The starting design is an 87-residue helical minibinder that lays its second and third helices against FKBP53, a peptidyl-prolyl cis-trans isomerase from Arabidopsis thaliana.

Target sequence: SQVRTYPNGLIVEELSMGKPNGKRADPGKTVSVRYIGKLQKNGKIFDSNIGKSPFKFRLGIGSVIKGWDVGVNGMRVGDKRKLTIPPSMGYGVKGAGGQIPPNSWLTFDVELINVQLEHHHHHH

Starting binder: MAEEKYEEAKEELRERGLDKLEELVESGEYEEQRAQFNFQFVRAINKSFHKLEDEHPDNEELEDKLDDMMDELFRAYRKRLRELKRR

However plausible they look, all the structures and binding effects here are computed, not measured.

Helix 2 supplies most of the interface. Its Phe39, Val42, Arg43 and Asn46 gather around the target's Phe55, with Arg43 also forming a salt bridge to target Asp47 and Asn46 a hydrogen bond to the backbone of target Lys56. Near the ends of that helix, Glu32 and Glu53 pair with the target's Lys94 and Lys56. From helix 3, Leu66 rests on target Lys56 and Asp71 pairs with target Arg58.

The first mutant, R43Y/N46W, ranks far lower than the start. It has no reliably modelled pose, so its new contacts are unknown. Tyrosine cannot reproduce the salt bridge to target Asp47, and tryptophan is much bulkier than the asparagine that fitted against the target backbone. Either could be responsible.

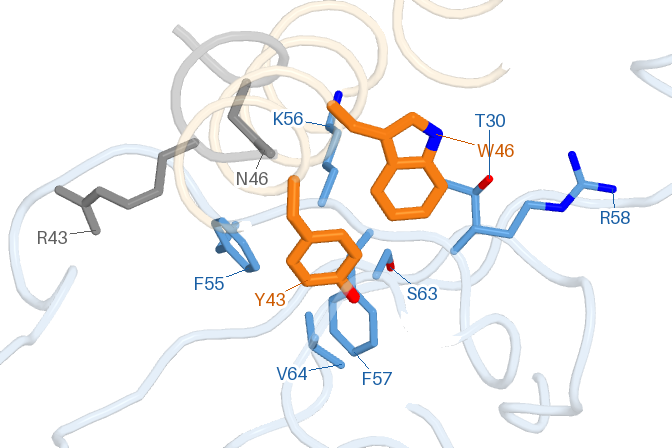
R43Y/N46W is laid onto the earlier design's pose near target Phe55, Lys56 and Phe57, with old side chains gray, new ones orange and target residues blue. In every panel, a dashed line is a polar contact in that particular model; the description keeps to bonds found in a majority of the models.

E32D is predicted to bind more tightly and becomes the running best. Aspartate keeps both the packing and the salt bridge that glutamate had with target Lys94. Farther away, binder His50 gains a hydrogen bond to the backbone of target Pro54, and binder Met70 meets target Phe57. The shorter acid may let the binder settle a little differently while preserving the charge pair.

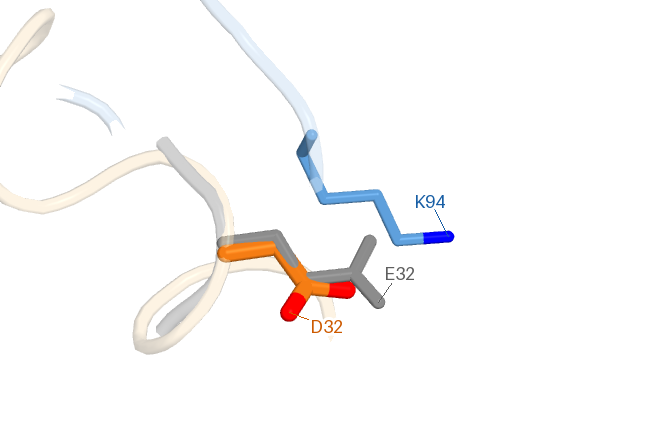
E32D is shown beside target Lys94.

With V42W/H50N, the ranking is essentially unchanged, and neither edit is kept. Tryptophan retains valine's contacts with target Phe55, Phe57 and Ser63, reaches Arg58, and hydrogen-bonds to Ser63. Binder Asn50, however, loses the bond to target Pro54 and only grazes that loop. Gains and losses might cancel, or neither might matter much.

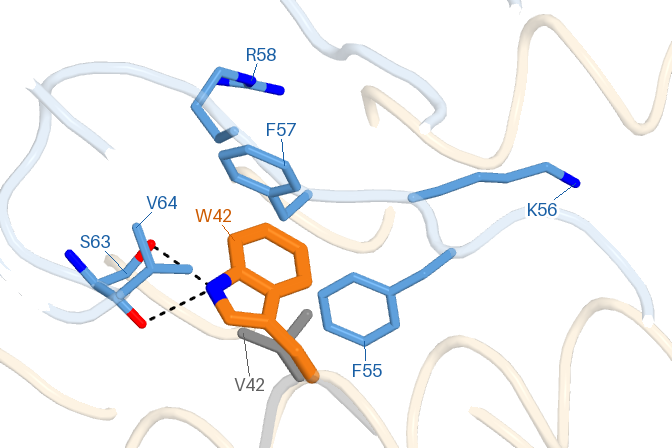
V42W is shown among target Phe55, Phe57, Arg58 and Ser63.

Q36E/F39M improves the modelled interface, and both edits are carried forward. Like the glutamine before it, binder Glu36 touches target Ala96 and bonds to the Gly97 backbone. Binder Met39 keeps target Phe55 and adds Val64, suggesting that a flexible hydrophobic chain follows this surface better than a rigid ring, although the edits are not tested separately. Binder Asp68 also picks up target His121, but that belongs to the histidine tag and says little about the natural protein.

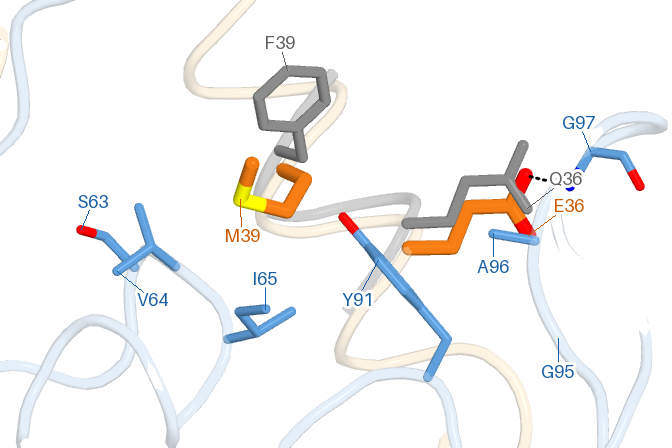
Q36E/F39M is shown with target Val64, Tyr91, Ala96 and Gly97.

Next comes V42T/L66F, which ranks higher and takes over as the running best. Threonine is about the size of valine and still lies against target Phe55 and Phe57, but its hydroxyl allows a hydrogen bond to the Ser63 backbone. On helix 3, the larger Phe66 covers target Thr30 as well as Lys56, and back on helix 2, Met39 now reaches target Ile65. These gains appear to outweigh the loss of the tag contact and of a backbone hydrogen bond between binder Asp67 and target Arg58.

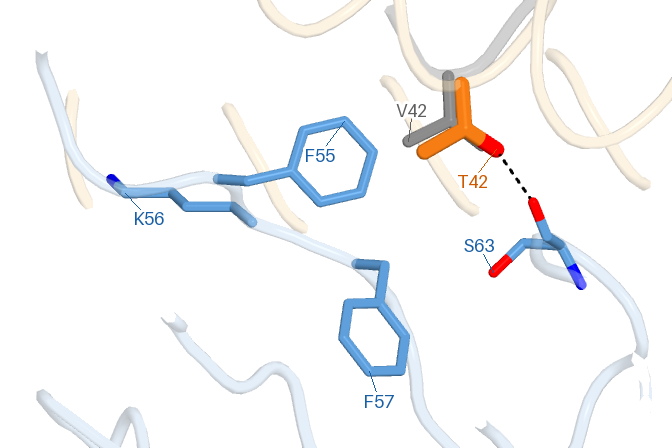
V42T is shown against target Phe55, Lys56, Phe57 and Ser63.

The mutant E53D/D68Q is predicted to bind more weakly. Binder position 68 has no lasting contact before or after, whereas shortening Glu53 removes its salt bridge to target Lys56. That makes lost reach the likelier cause: the same substitution that helps at position 32 seems to leave this acid short of its partner.

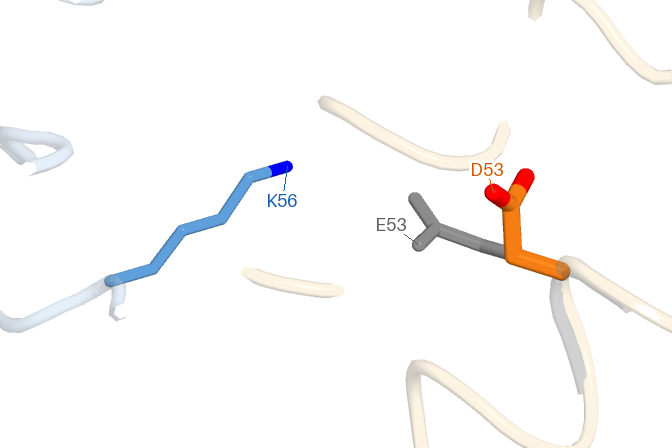
E53D is shown with target Lys56.

For E36V/N46Y/D67Q/M70L, the modelled interface deteriorates sharply. No dependable pose emerges, so only the old contacts offer clues. Binder Asn46 bonded to the target backbone, Glu36 to the loop at target Gly97, and Asp67 to target Thr30 and Gln116, with a salt bridge to Arg58 besides. Binder Met70 was marginal. With so many polar contacts disturbed together, no single edit can be blamed.

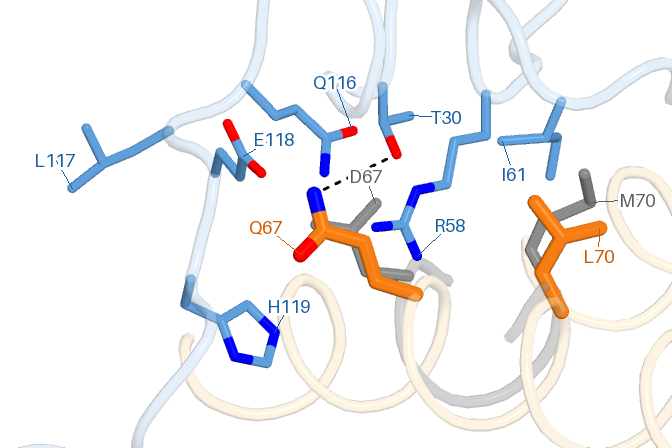
D67Q and M70L are shown near target Thr30, Arg58, Ile61 and Gln116.

N46Q/E63T ranks far below the running best. The edited residues' own contacts do not explain it: binder Gln46 still meets target Phe55 and bonds to the Lys56 backbone, while binder Thr63 keeps a backbone hydrogen bond to target Gln116. Elsewhere, despite some new contacts, the binder's Met39, His50 and Glu53 lose their interactions with target Phe55, Ser53 and Lys56, respectively. Perhaps accommodating the longer amide shifts the whole helix.

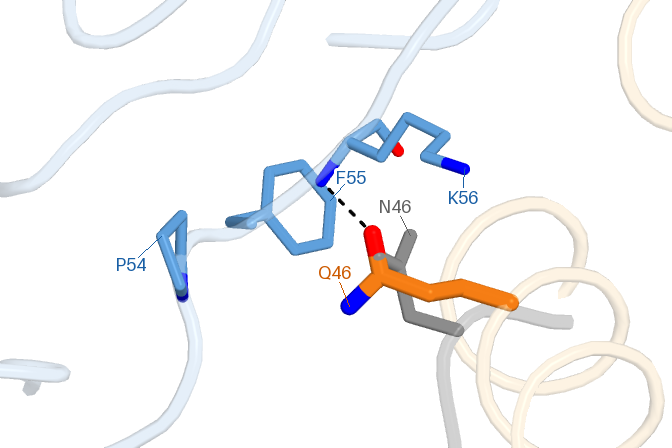
N46Q is shown alongside target Pro54, Phe55 and Lys56.

Much weaker binding is predicted for N46T/F49L/H50N/F74M. Binder Thr46 preserves the backbone hydrogen bond but no longer nestles against target Lys56. Binder Asn50 drops the bond to target Pro54, and methionine at 74 gives up phenylalanine's contact with target Ser63. Position 49 makes no steady contact either way. The penalty may be the sum of several small losses.

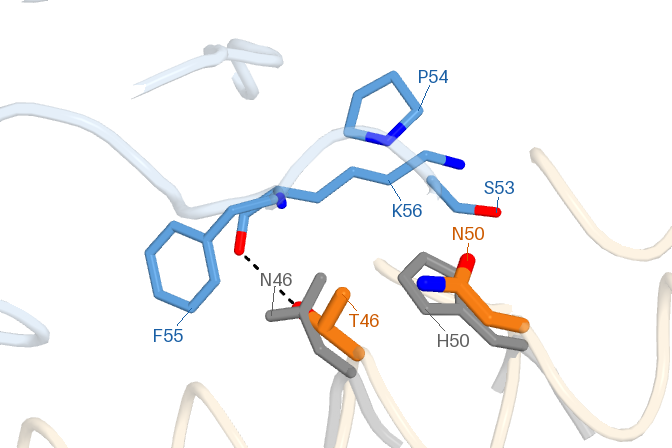
N46T and H50N are shown along the target stretch from Ser53 to Lys56.

N38Y/M39W/E63A/D67W ranks much lower, and the binder cannot be placed with confidence. Large aromatics replace an asparagine bonded to the backbone of target Gly62, a methionine fitted among target Phe55, Val64 and Ile65, and an aspartate paired with target Arg58. Crowding and lost polar contacts are reasonable guesses. Position 63 bonded through its backbone, which alanine could in principle still do.

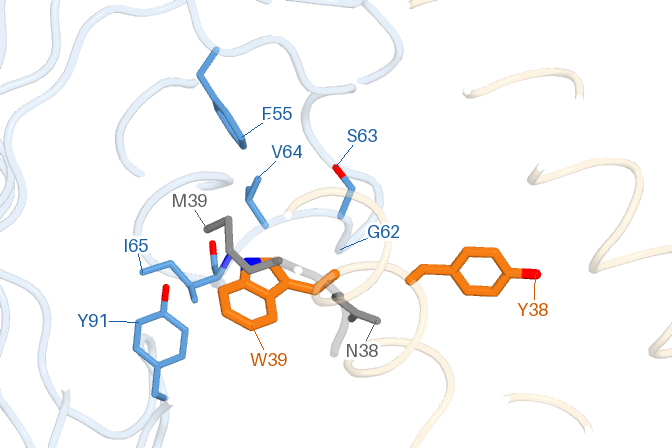
N38Y and M39W are shown near target Phe55, Gly62, Val64 and Ile65.

With D32Y/E36I/D68T/F74I, the modelled interface deteriorates. Binder Tyr32 still leans on target Lys94 but has no negative charge, and binder Glu29 now pairs with that lysine. Isoleucine at 36 stays against the target loop yet loses the hydrogen bond to Gly97. On helix 3, Ile74 leaves target Ser63, Glu63 loses its bond to target Gln116, and Thr68 remains uninvolved. Hydrophobic contact may be a poor substitute for polar contact at this loop, though the other changes could contribute.

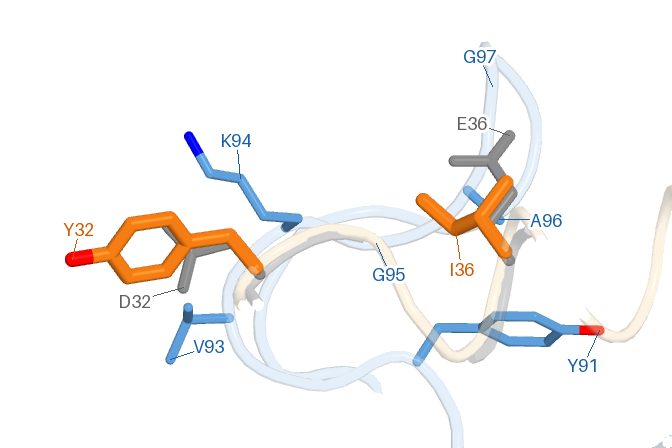
D32Y and E36I are shown by target Tyr91, Lys94, Ala96 and Gly97.

A2V/Q33R/S48V/E63D is predicted to bind more tightly, so all four edits enter the running best. Binder Asp63 forms a salt bridge to target Lys56 that glutamate did not, while staying against Gln116. Binder Asp32 and Phe66 gain contacts with target Val93 and Phe57, respectively. Neither new valine engages the target, and binder Arg33 comes to lie against target Lys94 despite their like charges. The new salt bridge is an appealing explanation, but it is not isolated.

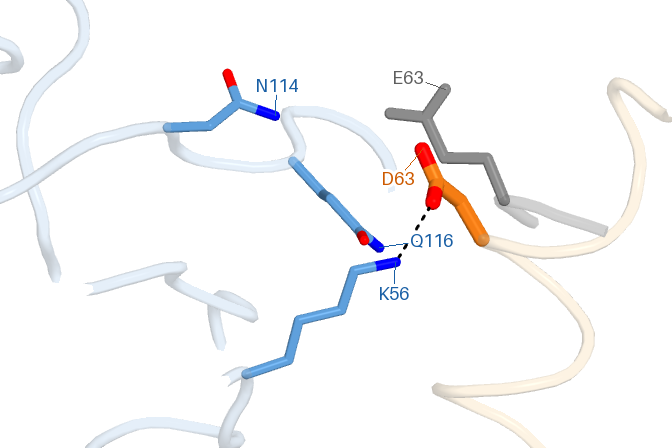
E63D is shown with target Lys56, Asn114 and Gln116.

H50N on its own leaves the ranking about level and is not adopted. Histidine rested on target Ser53 and bonded to the Pro54 backbone, whereas asparagine merely brushes both. Those edge contacts seem dispensable, which also makes H50N an unlikely main cause of the large drop in the mutant containing N46T.

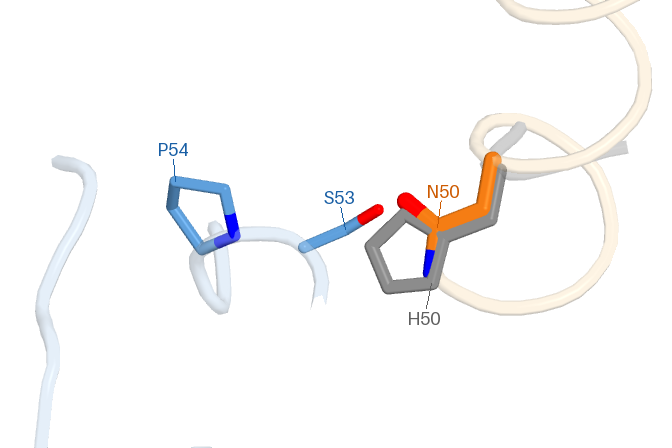
H50N is shown next to target Ser53 and Pro54.

M70D/F74H makes no appreciable difference to predicted binding, so the running best stands. Binder position 70 only skims target Arg58 and Ile61 with either side chain, and histidine at 74 has a looser hold on target Ser63. Contact with target Phe57 passes from binder Phe66 to Thr42. This side of helix 3 apparently tolerates polar residues.

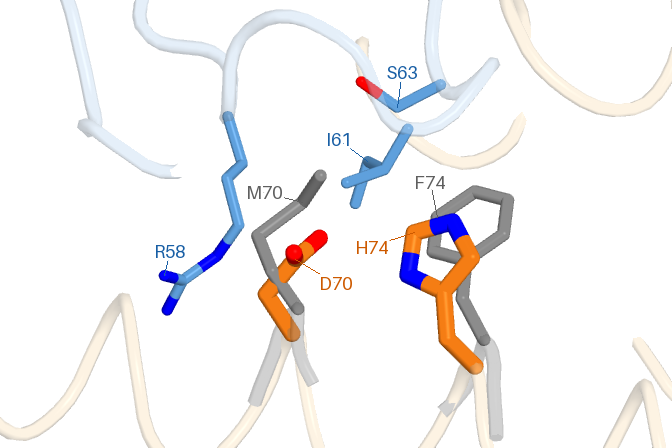
M70D/F74H is shown near target Arg58, Ile61 and Ser63.

The pair R33N/M70K ranks far lower. Binder Asn33 relieves the like-charge pairing with target Lys94 but loses most of the packing. Binder Lys70 brings a positive charge up against target Arg58, whose salt bridge with binder Asp67 disappears, and the contacts of binder Asp32 with target Val93 and binder Phe66 with target Phe57 go too. Since aspartate is tolerated at 70, repulsion is a plausible cause, though R33N may share the blame.

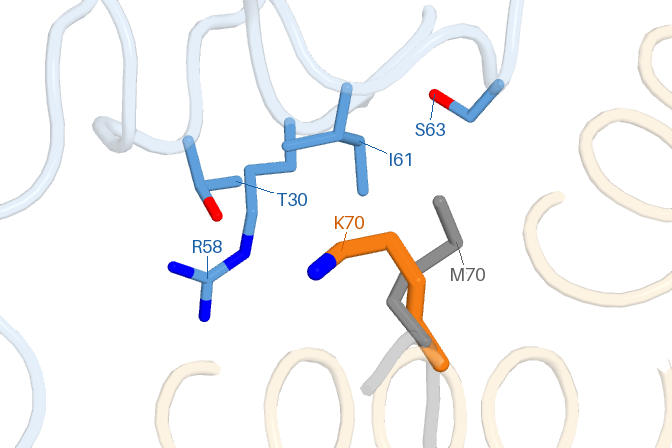
M70K is shown with target Thr30, Arg58, Ile61 and Ser63.

M39W/N46Y is predicted to bind far more weakly. Binder Trp39 reaches target Tyr35 and Trp68 while losing Ile65, and binder Tyr46 bonds to the backbone of target Pro54 in place of Lys56. Meanwhile binder His50 lets go of its loop, and Glu36 comes away from target Tyr91. The big rings find new partners, but seemingly at the expense of how the rest of helix 2 sits.

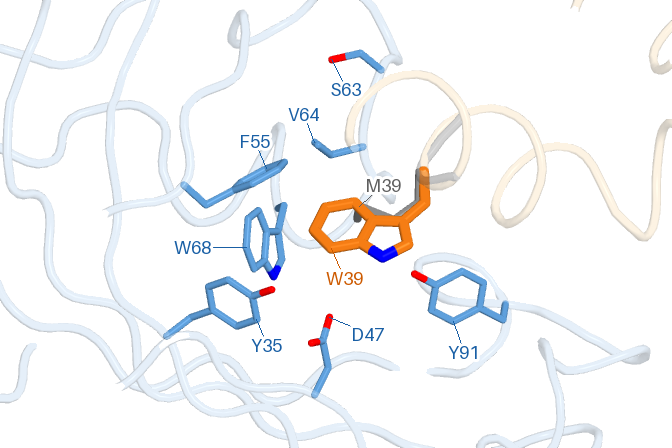
M39W is shown among target Tyr35, Phe55, Val64 and Trp68.

D68Y ranks about the same as the running best and is left behind. Aspartate grazed target His122 and tyrosine grazes His121, both in the tag, so this position probably has little to offer. A regained backbone bond from binder Asp63 to target Gln116 brings no evident benefit.

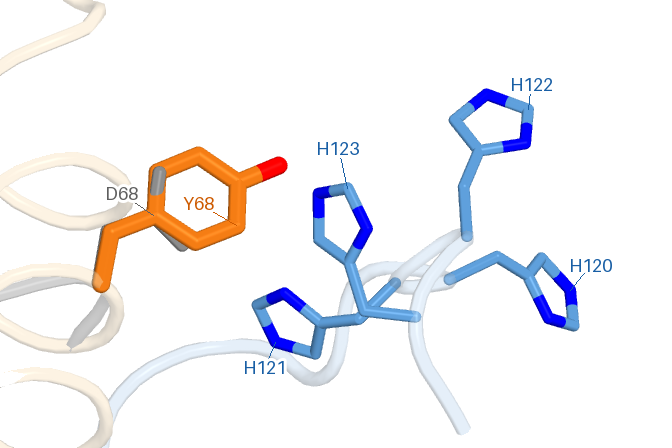
D68Y is shown beside target His120 through His123.

Under R43K/R78E, the modelled interface holds steady, and the edits are not retained. Lysine reproduces arginine's salt bridge to target Asp47 and its contact with Phe55, suggesting that either long, positive side chain will serve. Binder Arg78 had only a faint contact with target Ile61, which glutamate loses.

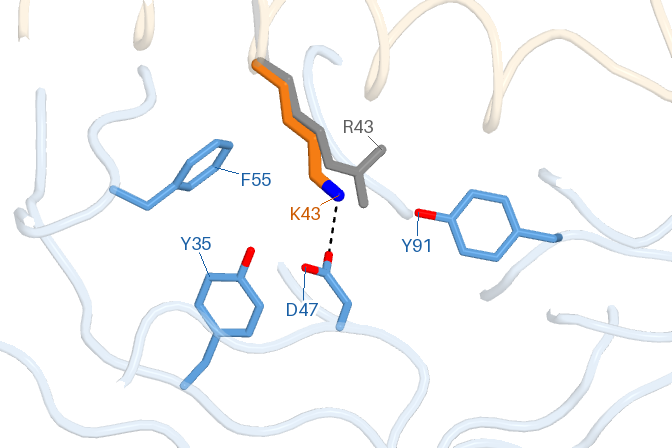
R43K is shown with target Tyr35, Asp47, Phe55 and Tyr91.

The best design overall therefore carries A2V/E32D/Q33R/Q36E/F39M/V42T/S48V/E63D/L66F. It ranks far higher than the start, and its interface is confidently predicted.

Final binder: MVEEKYEEAKEELRERGLDKLEELVESGEYEDRRAEFNMQFTRAINKVFHKLEDEHPDNEELDDKFDDMMDELFRAYRKRLRELKRR

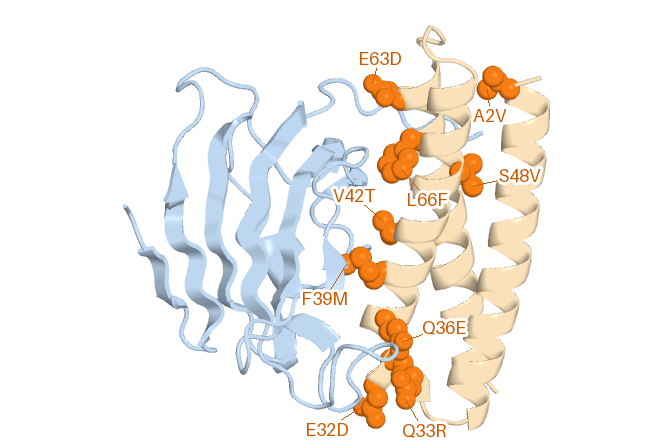
The final complex is shown with the target pale blue, the binder pale orange and the side chains that differ from the start as orange spheres.

For this target, the predictions favor a helix fitted closely around its Phe55. On the binder, that means a flexible hydrophobic residue such as methionine at 39, threonine at 42 (where tryptophan is also tolerated), arginine or lysine at 43 facing target Asp47, and asparagine at 46. Every mutant that replaces Asn46 ranks far lower, although each carries other edits too. Phenylalanine at 66 extends the packing onto helix 3.

Around that center, the predictions favor acids of suitable length facing the target's basic residues: binder Asp32 near Lys94, binder Glu53 and Asp63 at Lys56, and binder Asp67 and Asp71 at Arg58. The binder's Glu36 and Asn38 add hydrogen bonds to the target's loop backbones, while positions 50, 68 and 78 look more forgiving. The changes to avoid, judging mostly from combined edits, are replacing Asn46, putting tryptophan at 39, shortening Glu53, removing the acids at 36 and 67, and placing a positive charge at 70 beside the target's Arg58.